Tuning a minibinder against a bacterial MaoC-like protein

A valine sits on a surface strand of our target, a bacterial MaoC-like domain-containing protein, in a site made of strands, loops and a neighbouring helix. A 70-residue minibinder lays two helices across this surface. Every structure and every effect on binding here is a prediction model's presumably reasonable guess, and none has been measured.

Target sequence: MTSGIPLKDRCYEDFSIGESFVLGSVEMHEEEMLAFSTQFDPQRFHIDPEAASTTMYGGLIASGWHTGSLMMRLSAEGFLGEHCLGAAGLSELSWPSPVRAGDVLTLRVEILAMRESGSRPNIGFIELANEMINQNDEVALRTVGTMLIARKDS

Starting binder: SEAAQQRKLKLSRMIADRAKYIIAKPELSPRDRRQVRGLILFLRKVAKRNPGNPKLKAIADDVAALFAQR

Computed backbone of the complex, before any changes:
């Protein structure tokens, strides 16, 4: 049974292991893909549609880091609120499926593990799986990372 | 496959639930409206890619109809 507390207002105690949430969706546009990759990931299959057509991808694909940035935007908008104190890092990062213009990606988050800080009683750690999933039920991006979050009874 | 179609239905229902939650807010900000439009677009793309599963279209249409009243 899900808590009635809005996701961005939740503290550590408001989550349970095994809960999952859909946060938002974004459509991938070629112009934005080119703009991102020209600045941050200027590989030929990310910046040159003609060159990309001759690669194993058969056409332009988004930078994996562009997909990661969109994941962070959806997470910040729909999930990470004032009680989120930061992140401790990622244990997994993968891009199992390419992302193309016209794809629509939805962010789903799952609570994998939870633990209290031994040294900081007001802080909990939540291990999260994040997946960006396309319209064909394919995972375009998966991360596993740890969120630091405030506890209620601190 | 049947399992794949059930996974698509489960995801679409979760997306619809998220969209309905946002639509039910007393006021919808421009960000809220953008979020709902994105969720509806996903639902419609899934339905279009799976015409043999009419429940997927029904889910998309239900959410779109609720949003249209806002």
């Amino acid at each position: 049974m899900t808590s009635g507390i809005p996701l961005k207002d939740r503290c550590y105690e408001d989550f349970s292991i095994g809960e999952s949430f859909v946060l938002g969706s974004v459509e991938m546009h070629e112009e934005e893909m080119l703009a991102f990759s020209t600045q941050f990931d200027p590989q030929r299959f990310h910046i040159d549609p003609e060159a990309a057509s001759t690669t194993m991808y058969g056409g332009l694909i988004a930078s994996g880091w562009h997909t990661g940035s969109l994941m962070m935007r959806l997470s910040a908008e729909g999930f990470l609120g004032e009680h989120c104190l930061g992140a401790a890092g990622l244990s997994e990062l993968s891009w199992p499926s390419p992302v193309r213009a016209g794809d629509v990606l939805t962010l789903r988050v799952e609570i994998l593990a939870m633990r209290e800080s031994g040294s900081r009683p007001n802080i909990g750690f939540i291990e999260l799986a994040n997946e960006m999933i396309n319209q064909n039920d394919e995972v375009a991006l998966r991360t596993v990372g740890t969120m630091l979050i405030a506890r209620k009874d601190s | 496959s049947e399992a794949a179609q059930q996974r698509k239905l489960k995801l679409s229902r979760m997306i619809a639930d998220r969209a309905k939650y946002i639509i039910a807010k007393p006021e919808l900000s421009p960000r809220d409206r953008r979020q709902v439009r994105g969720l509806i677009l996903f639902l419609r793309k899934v339905a279009k890619r799976n015409p043999g599963n009419p429940k997927l279209k029904a889910i998309a249409d239900d959410v779109a109809a609720l949003f249209a009243q806002r």

That valine is Val22, and the binder's first helix meets it with Met14, Ile15 and Arg18. The second helix runs from binder Arg31, beside target Glu77, past binder Leu41 and Phe42, both on target Val104, to binder Arg49, at target Asn136. We compare each mutant with the template, meaning the best design so far. Mutations always belong to the binder.

1. Problem: I'd welcome your opinion on whether R18Y pushes the predicted affinity up or down. Solution: Down, a long way. In the template, Arg18 rests against target Val22 and hydrogen bonds to the backbone of target Leu23. With tyrosine, the binder has no reliable placement. A rigid aromatic ring probably cannot reproduce the flexible reach and charged tip that arginine brings to this strand. We keep Arg18.

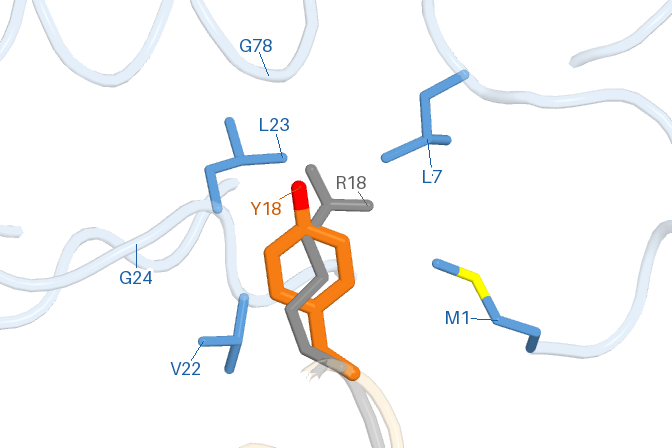
R18Y near target Val22, Leu23 and Gly24, with the old side chain in gray, the new one in orange and target residues in blue. Throughout, dashed lines are the polar contacts of just the one model drawn; the discussion ignores those that don't recur across predictions.

2. Problem: How should R31S rank against the template in predicted binding? Solution: Below it. Arg31, early in the second helix, lies against Glu77 on a target helix, whereas serine only grazes that glutamate. The likely trouble is that so short a side chain cannot span the gap. Arg31 stays.

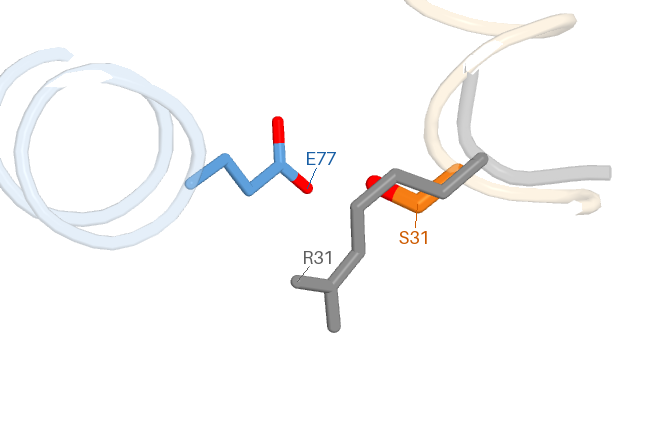
R31S beside target Glu77.

3. Problem: Judge the R49N mutant: does modelled binding drop? Solution: No, it climbs. At the far end of the second helix, arginine and asparagine both hydrogen bond to Asn136 in a target loop. An amide is a natural partner for another amide, since each can donate and accept, but the contacts alone do not explain the gain. R49N enters the template.

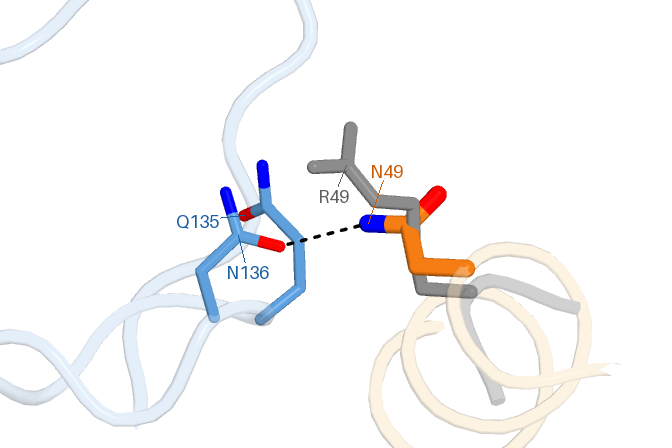
R49N beside target Gln135 and Asn136.

4. Problem: Would you expect R18E to push affinity up or down? Solution: Sharply down, in the prediction, and the binder no longer settles convincingly on the target. Arginine can donate hydrogen bonds to backbone oxygens, which suits its place by target Leu23. Glutamate is shorter, oppositely charged and unable to donate, so it plausibly fits this spot poorly. The template is unchanged.

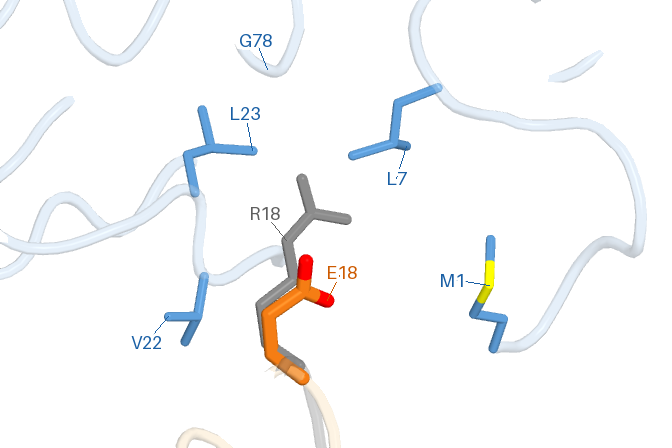
R18E with target Leu7, Val22, Leu23 and Gly78.

5. Problem: Where would you rank L11F+I15L+R18L+F42Q against the template? Solution: Far below it in predicted binding, with no trustworthy docked arrangement. In the template, Leu11 only brushes the target, Ile15 covers target Val22 and Thr106, and Arg18 holds the strand backbone. Binder Phe42 spreads over target Val104, Leu105, Thr106, Asn134 and Gln135. Losing both the arginine and that broad ring is a plausible cause, but we cannot divide the blame among simultaneous mutations. None is kept.

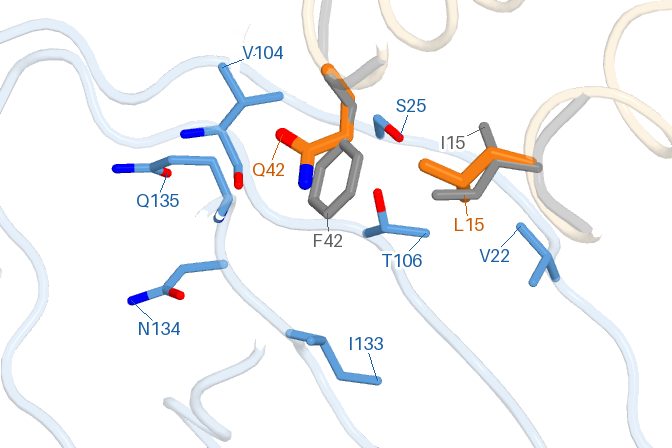
F42Q and I15L laid onto the template's pose, near target Val22, Val104, Thr106 and Gln135.

6. Problem: Consider L39M: does computed binding drop? Solution: No, it rises. Both side chains, midway along the second helix, lie on target Gly24. Glycine leaves the strand backbone exposed, and unbranched methionine may adapt to that flat surface better than leucine. Elsewhere, binder Met14 adds target Phe21 to its contacts, while binder Arg18 and Lys45 lose their hydrogen bonds to the backbones of target Leu23 and Gly102. The value of Arg18 therefore seems to go beyond that one bond. We carry L39M forward.

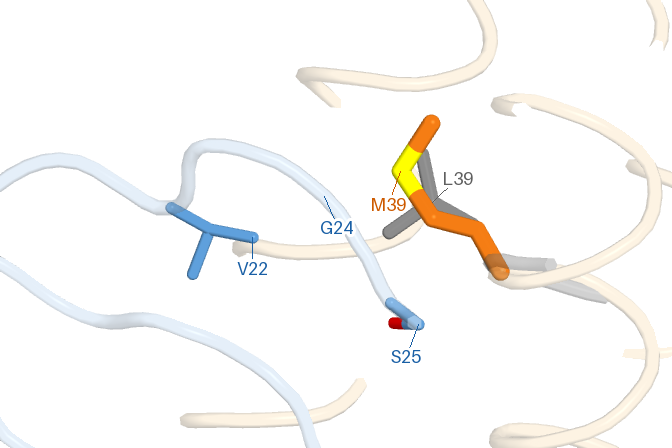
L39M with target Val22, Gly24 and Ser25.

7. Problem: Which way do you think M14Y moves the predicted affinity? Solution: Steeply down. Met14, on the first helix, fits against target Ser20, Phe21, Val22 and Arg108, while the tyrosine mutant yields no dependable complex. Presumably methionine can bend along this uneven patch of sheet in a way that a wide, stiff ring cannot. Met14 remains.

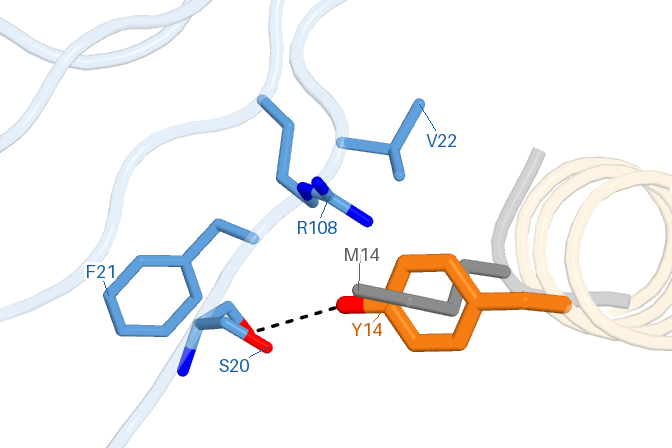
M14Y among target Ser20, Phe21, Val22 and Arg108.

8. Problem: How should R31Q rank against the template in modelled binding? Solution: About level. In the current template, Arg31 forms a salt bridge with target Glu77 but also sits near the positive charge of target Lys8. Glutamine gives up both the attraction and the repulsion while still leaning on Glu77. Set beside the serine result, this suggests that reach matters more than charge here. We stay with Arg31.

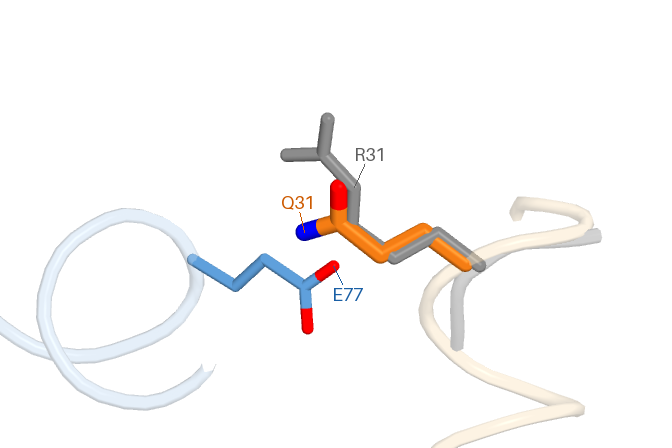
R31Q beside target Glu77.

9. Problem: Judge N49K: does predicted binding drop? Solution: No, it holds roughly steady. Binder Asn49 hydrogen bonds to target Asn136, whereas lysine lies along target Gln135 and Asn136. The new packing may offset the lost bond. Since lysine is tolerated, positive charge alone is unlikely to explain why arginine did less well. Asn49 is retained.

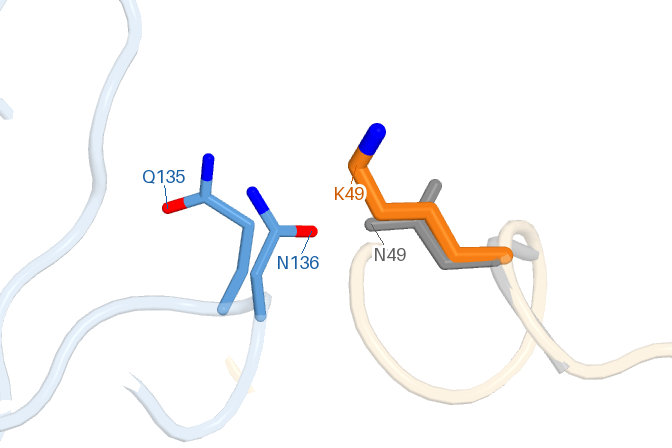
N49K next to target Gln135 and Asn136.

10. Problem: I'd welcome your view on whether Q35H sends the computed affinity up or down. Solution: Neither direction, it seems. Gln35, on the second helix, hydrogen bonds to target Glu77. Histidine preserves that bond and adds some packing against the same glutamate, with no evident benefit. Either polar side chain can apparently do this job, and the template stands.

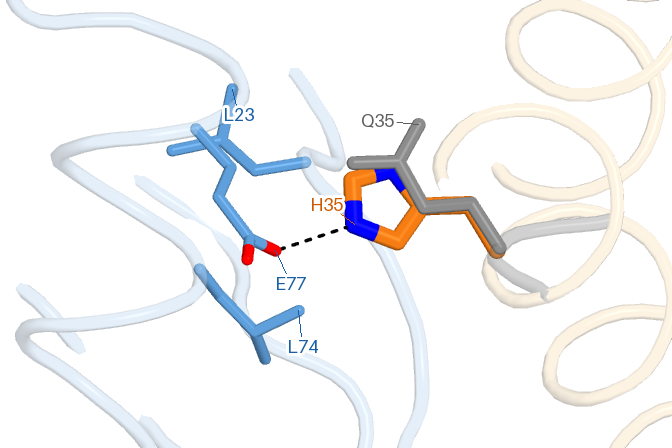
Q35H with target Leu23, Leu74 and Glu77.

11. Problem: Where does L11E+M14Q+L41F+N49L belong relative to the template? Solution: Far below it in predicted binding, and its position on the target becomes uncertain. In the template, Leu11 touches target Ile133, Met14 covers the patch around target Val22, Leu41 meets target Glu27 and Val104, and Asn49 bonds to target Asn136. The mutant makes the first two polar, enlarges the third and strips the amide from the fourth. Any of these could contribute, and we adopt none.

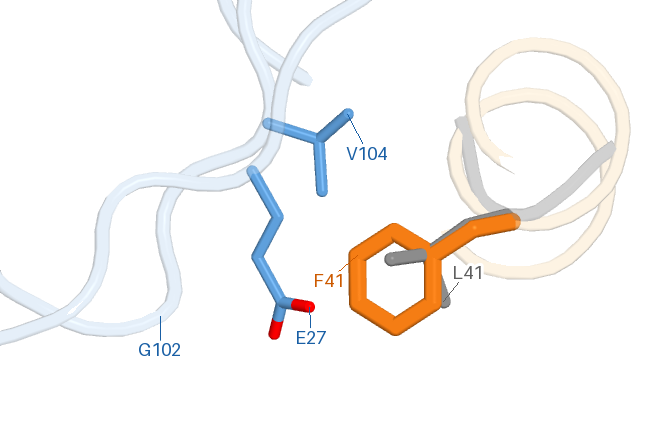
L41F laid onto the template's pose, near target Glu27, Gly102 and Val104.

12. Problem: Take I15V: does modelled binding fall? Solution: No, it improves. Valine is one carbon smaller, yet still reaches target Val22 and Thr106 from the first helix. Binder Met39 now also touches target Ser25, binder Lys45 regains its bond to the backbone of target Gly102, and binder Arg31 is no longer close to target Lys8, although binder Phe42 loses touch with target Leu105. The smaller side chain may let both helices seat more comfortably. I15V joins the template.

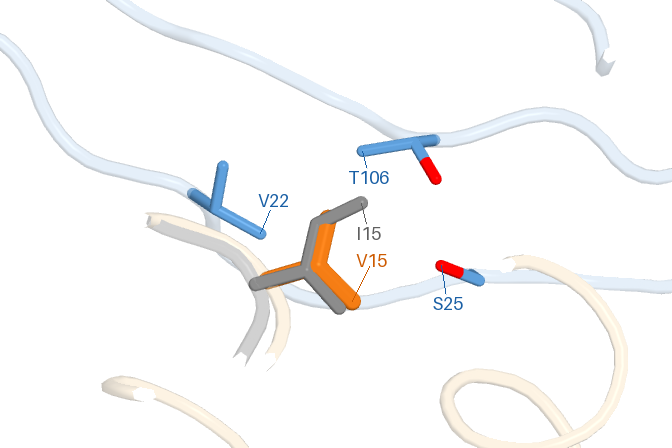
I15V with target Val22, Ser25 and Thr106.

13. Problem: In your opinion, does F42T raise or lower the expected affinity? Solution: It lowers it greatly, leaving no credible binding geometry in the model. Binder Phe42 bridges target Val104 and Thr106 on a strand and Asn134 and Gln135 in the adjoining loop. Threonine is probably too small to cover that surface, and it is also less at home in a helix. We keep Phe42.

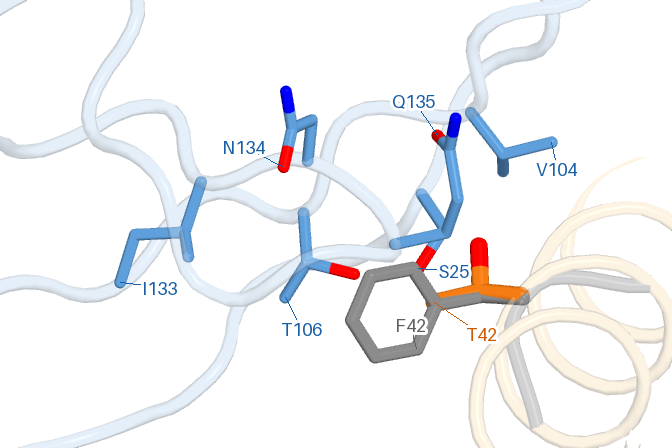
F42T laid onto the template's pose, near target Val104, Thr106, Asn134 and Gln135.

14. Problem: How should Q35N+G38A+K48Q+L56F rank against the template in predicted binding? Solution: Above it. Binder Asn35 trades the glutamine's bond with target Glu77 for hydrogen bonds to the backbone of target Leu23 and Ser25. Where Gly38 hardly reached the surface, Ala38 rests on target Ser25 and Val26. Binder positions 48 and 56, the latter on the third helix, make no lasting target contact before or after. Meanwhile, binder Arg18 recovers its bond to target Leu23 and binder Asn49 gains one to the backbone of target Gln135, while binder Val15 leaves target Thr106 and binder Lys45 loses its bond to target Gly102. A closer fit along the strand is a reasonable explanation, though no mutation can be credited alone. All four go forward.

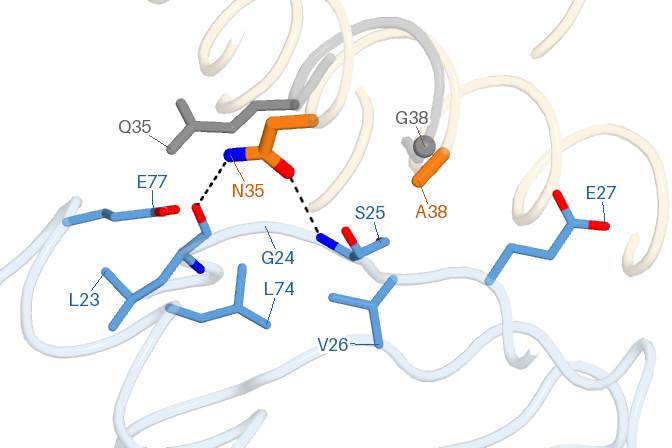
Q35N and G38A with target Leu23, Ser25, Val26 and Glu77.

15. Problem: Judge R18E+R34E+A38L+L41Y: does computed binding drop? Solution: Yes, severely. Binder Glu18 still touches target Val22 but loses Leu23. Binder Arg34 formed a salt bridge with target Glu77, despite nearby target Arg73, whereas Glu34 makes no persistent contact. Binder Leu38 keeps target Ser25 but loses Val26, and binder Tyr41 retains the leucine's partners, target Glu27 and Val104. Binder Asn35 also loses its backbone bonds, and binder Met39 parts from target Ser25. The reversed charges and added bulk may together lift the binder off the strand. We discard the set.

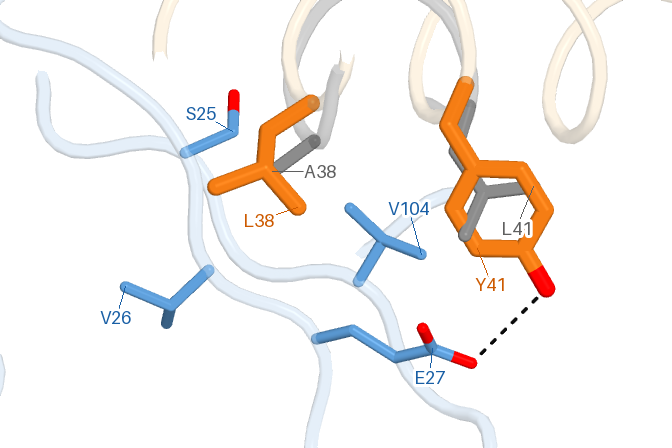
A38L and L41Y with target Ser25, Val26, Glu27 and Val104.

16. Problem: Would you say L11F pushes the predicted affinity up or down? Solution: Neither, apparently. Leu11, on the first helix, touches target Ile133, and phenylalanine extends that contact to target Val22, Thr106 and Arg108. Touching more of the target does not guarantee a better design. The result also suggests that L11F alone was not the trouble in mutant 5. Leu11 stays.

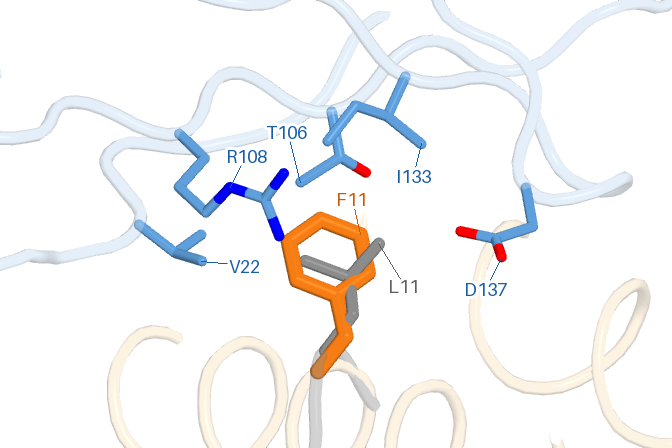
L11F among target Val22, Thr106, Arg108 and Ile133.

The best design overall is mutant 14, which carries I15V+Q35N+G38A+L39M+K48Q+R49N+L56F relative to the start and is predicted to bind far better.

Final binder: SEAAQQRKLKLSRMVADRAKYIIAKPELSPRDRRNVRAMILFLRKVAQNNPGNPKFKAIADDVAALFAQR

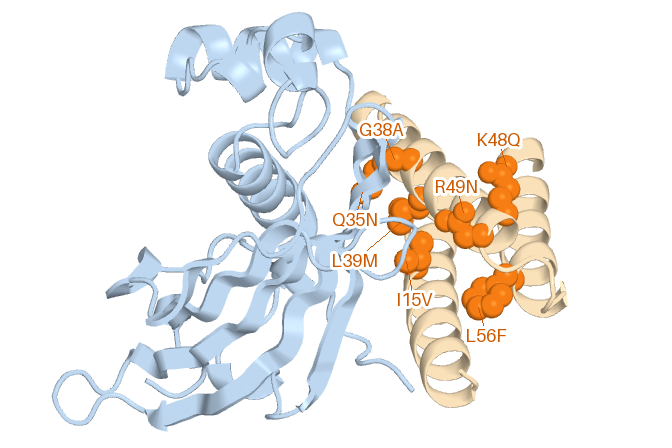
The whole final complex, with the target in pale blue, the binder in pale orange and side chains that differ from the start as orange spheres.

What, then, does this target want? The predictions favor a binder built around flexible Met14 and long, positive Arg18 at target Val22 and its neighbours, with aromatic Phe42 over target Val104 and Thr106. They prefer compact valine at binder position 15 and pliable methionine at 39, over target Gly24. Binder Asn35 and Ala38, favored as part of a group, fit closely against that same strand.

At the edges, the predictions favor a side chain at binder position 31 long enough to reach target Glu77, and asparagine or lysine at 49 beside target Asn136, while position 11 accepts leucine or phenylalanine. They argue against tyrosine at 14, tyrosine or glutamate at 18, serine at 31 and threonine at 42, and against combining acidic residues at 18 and 34 with extra bulk at 38 and 41.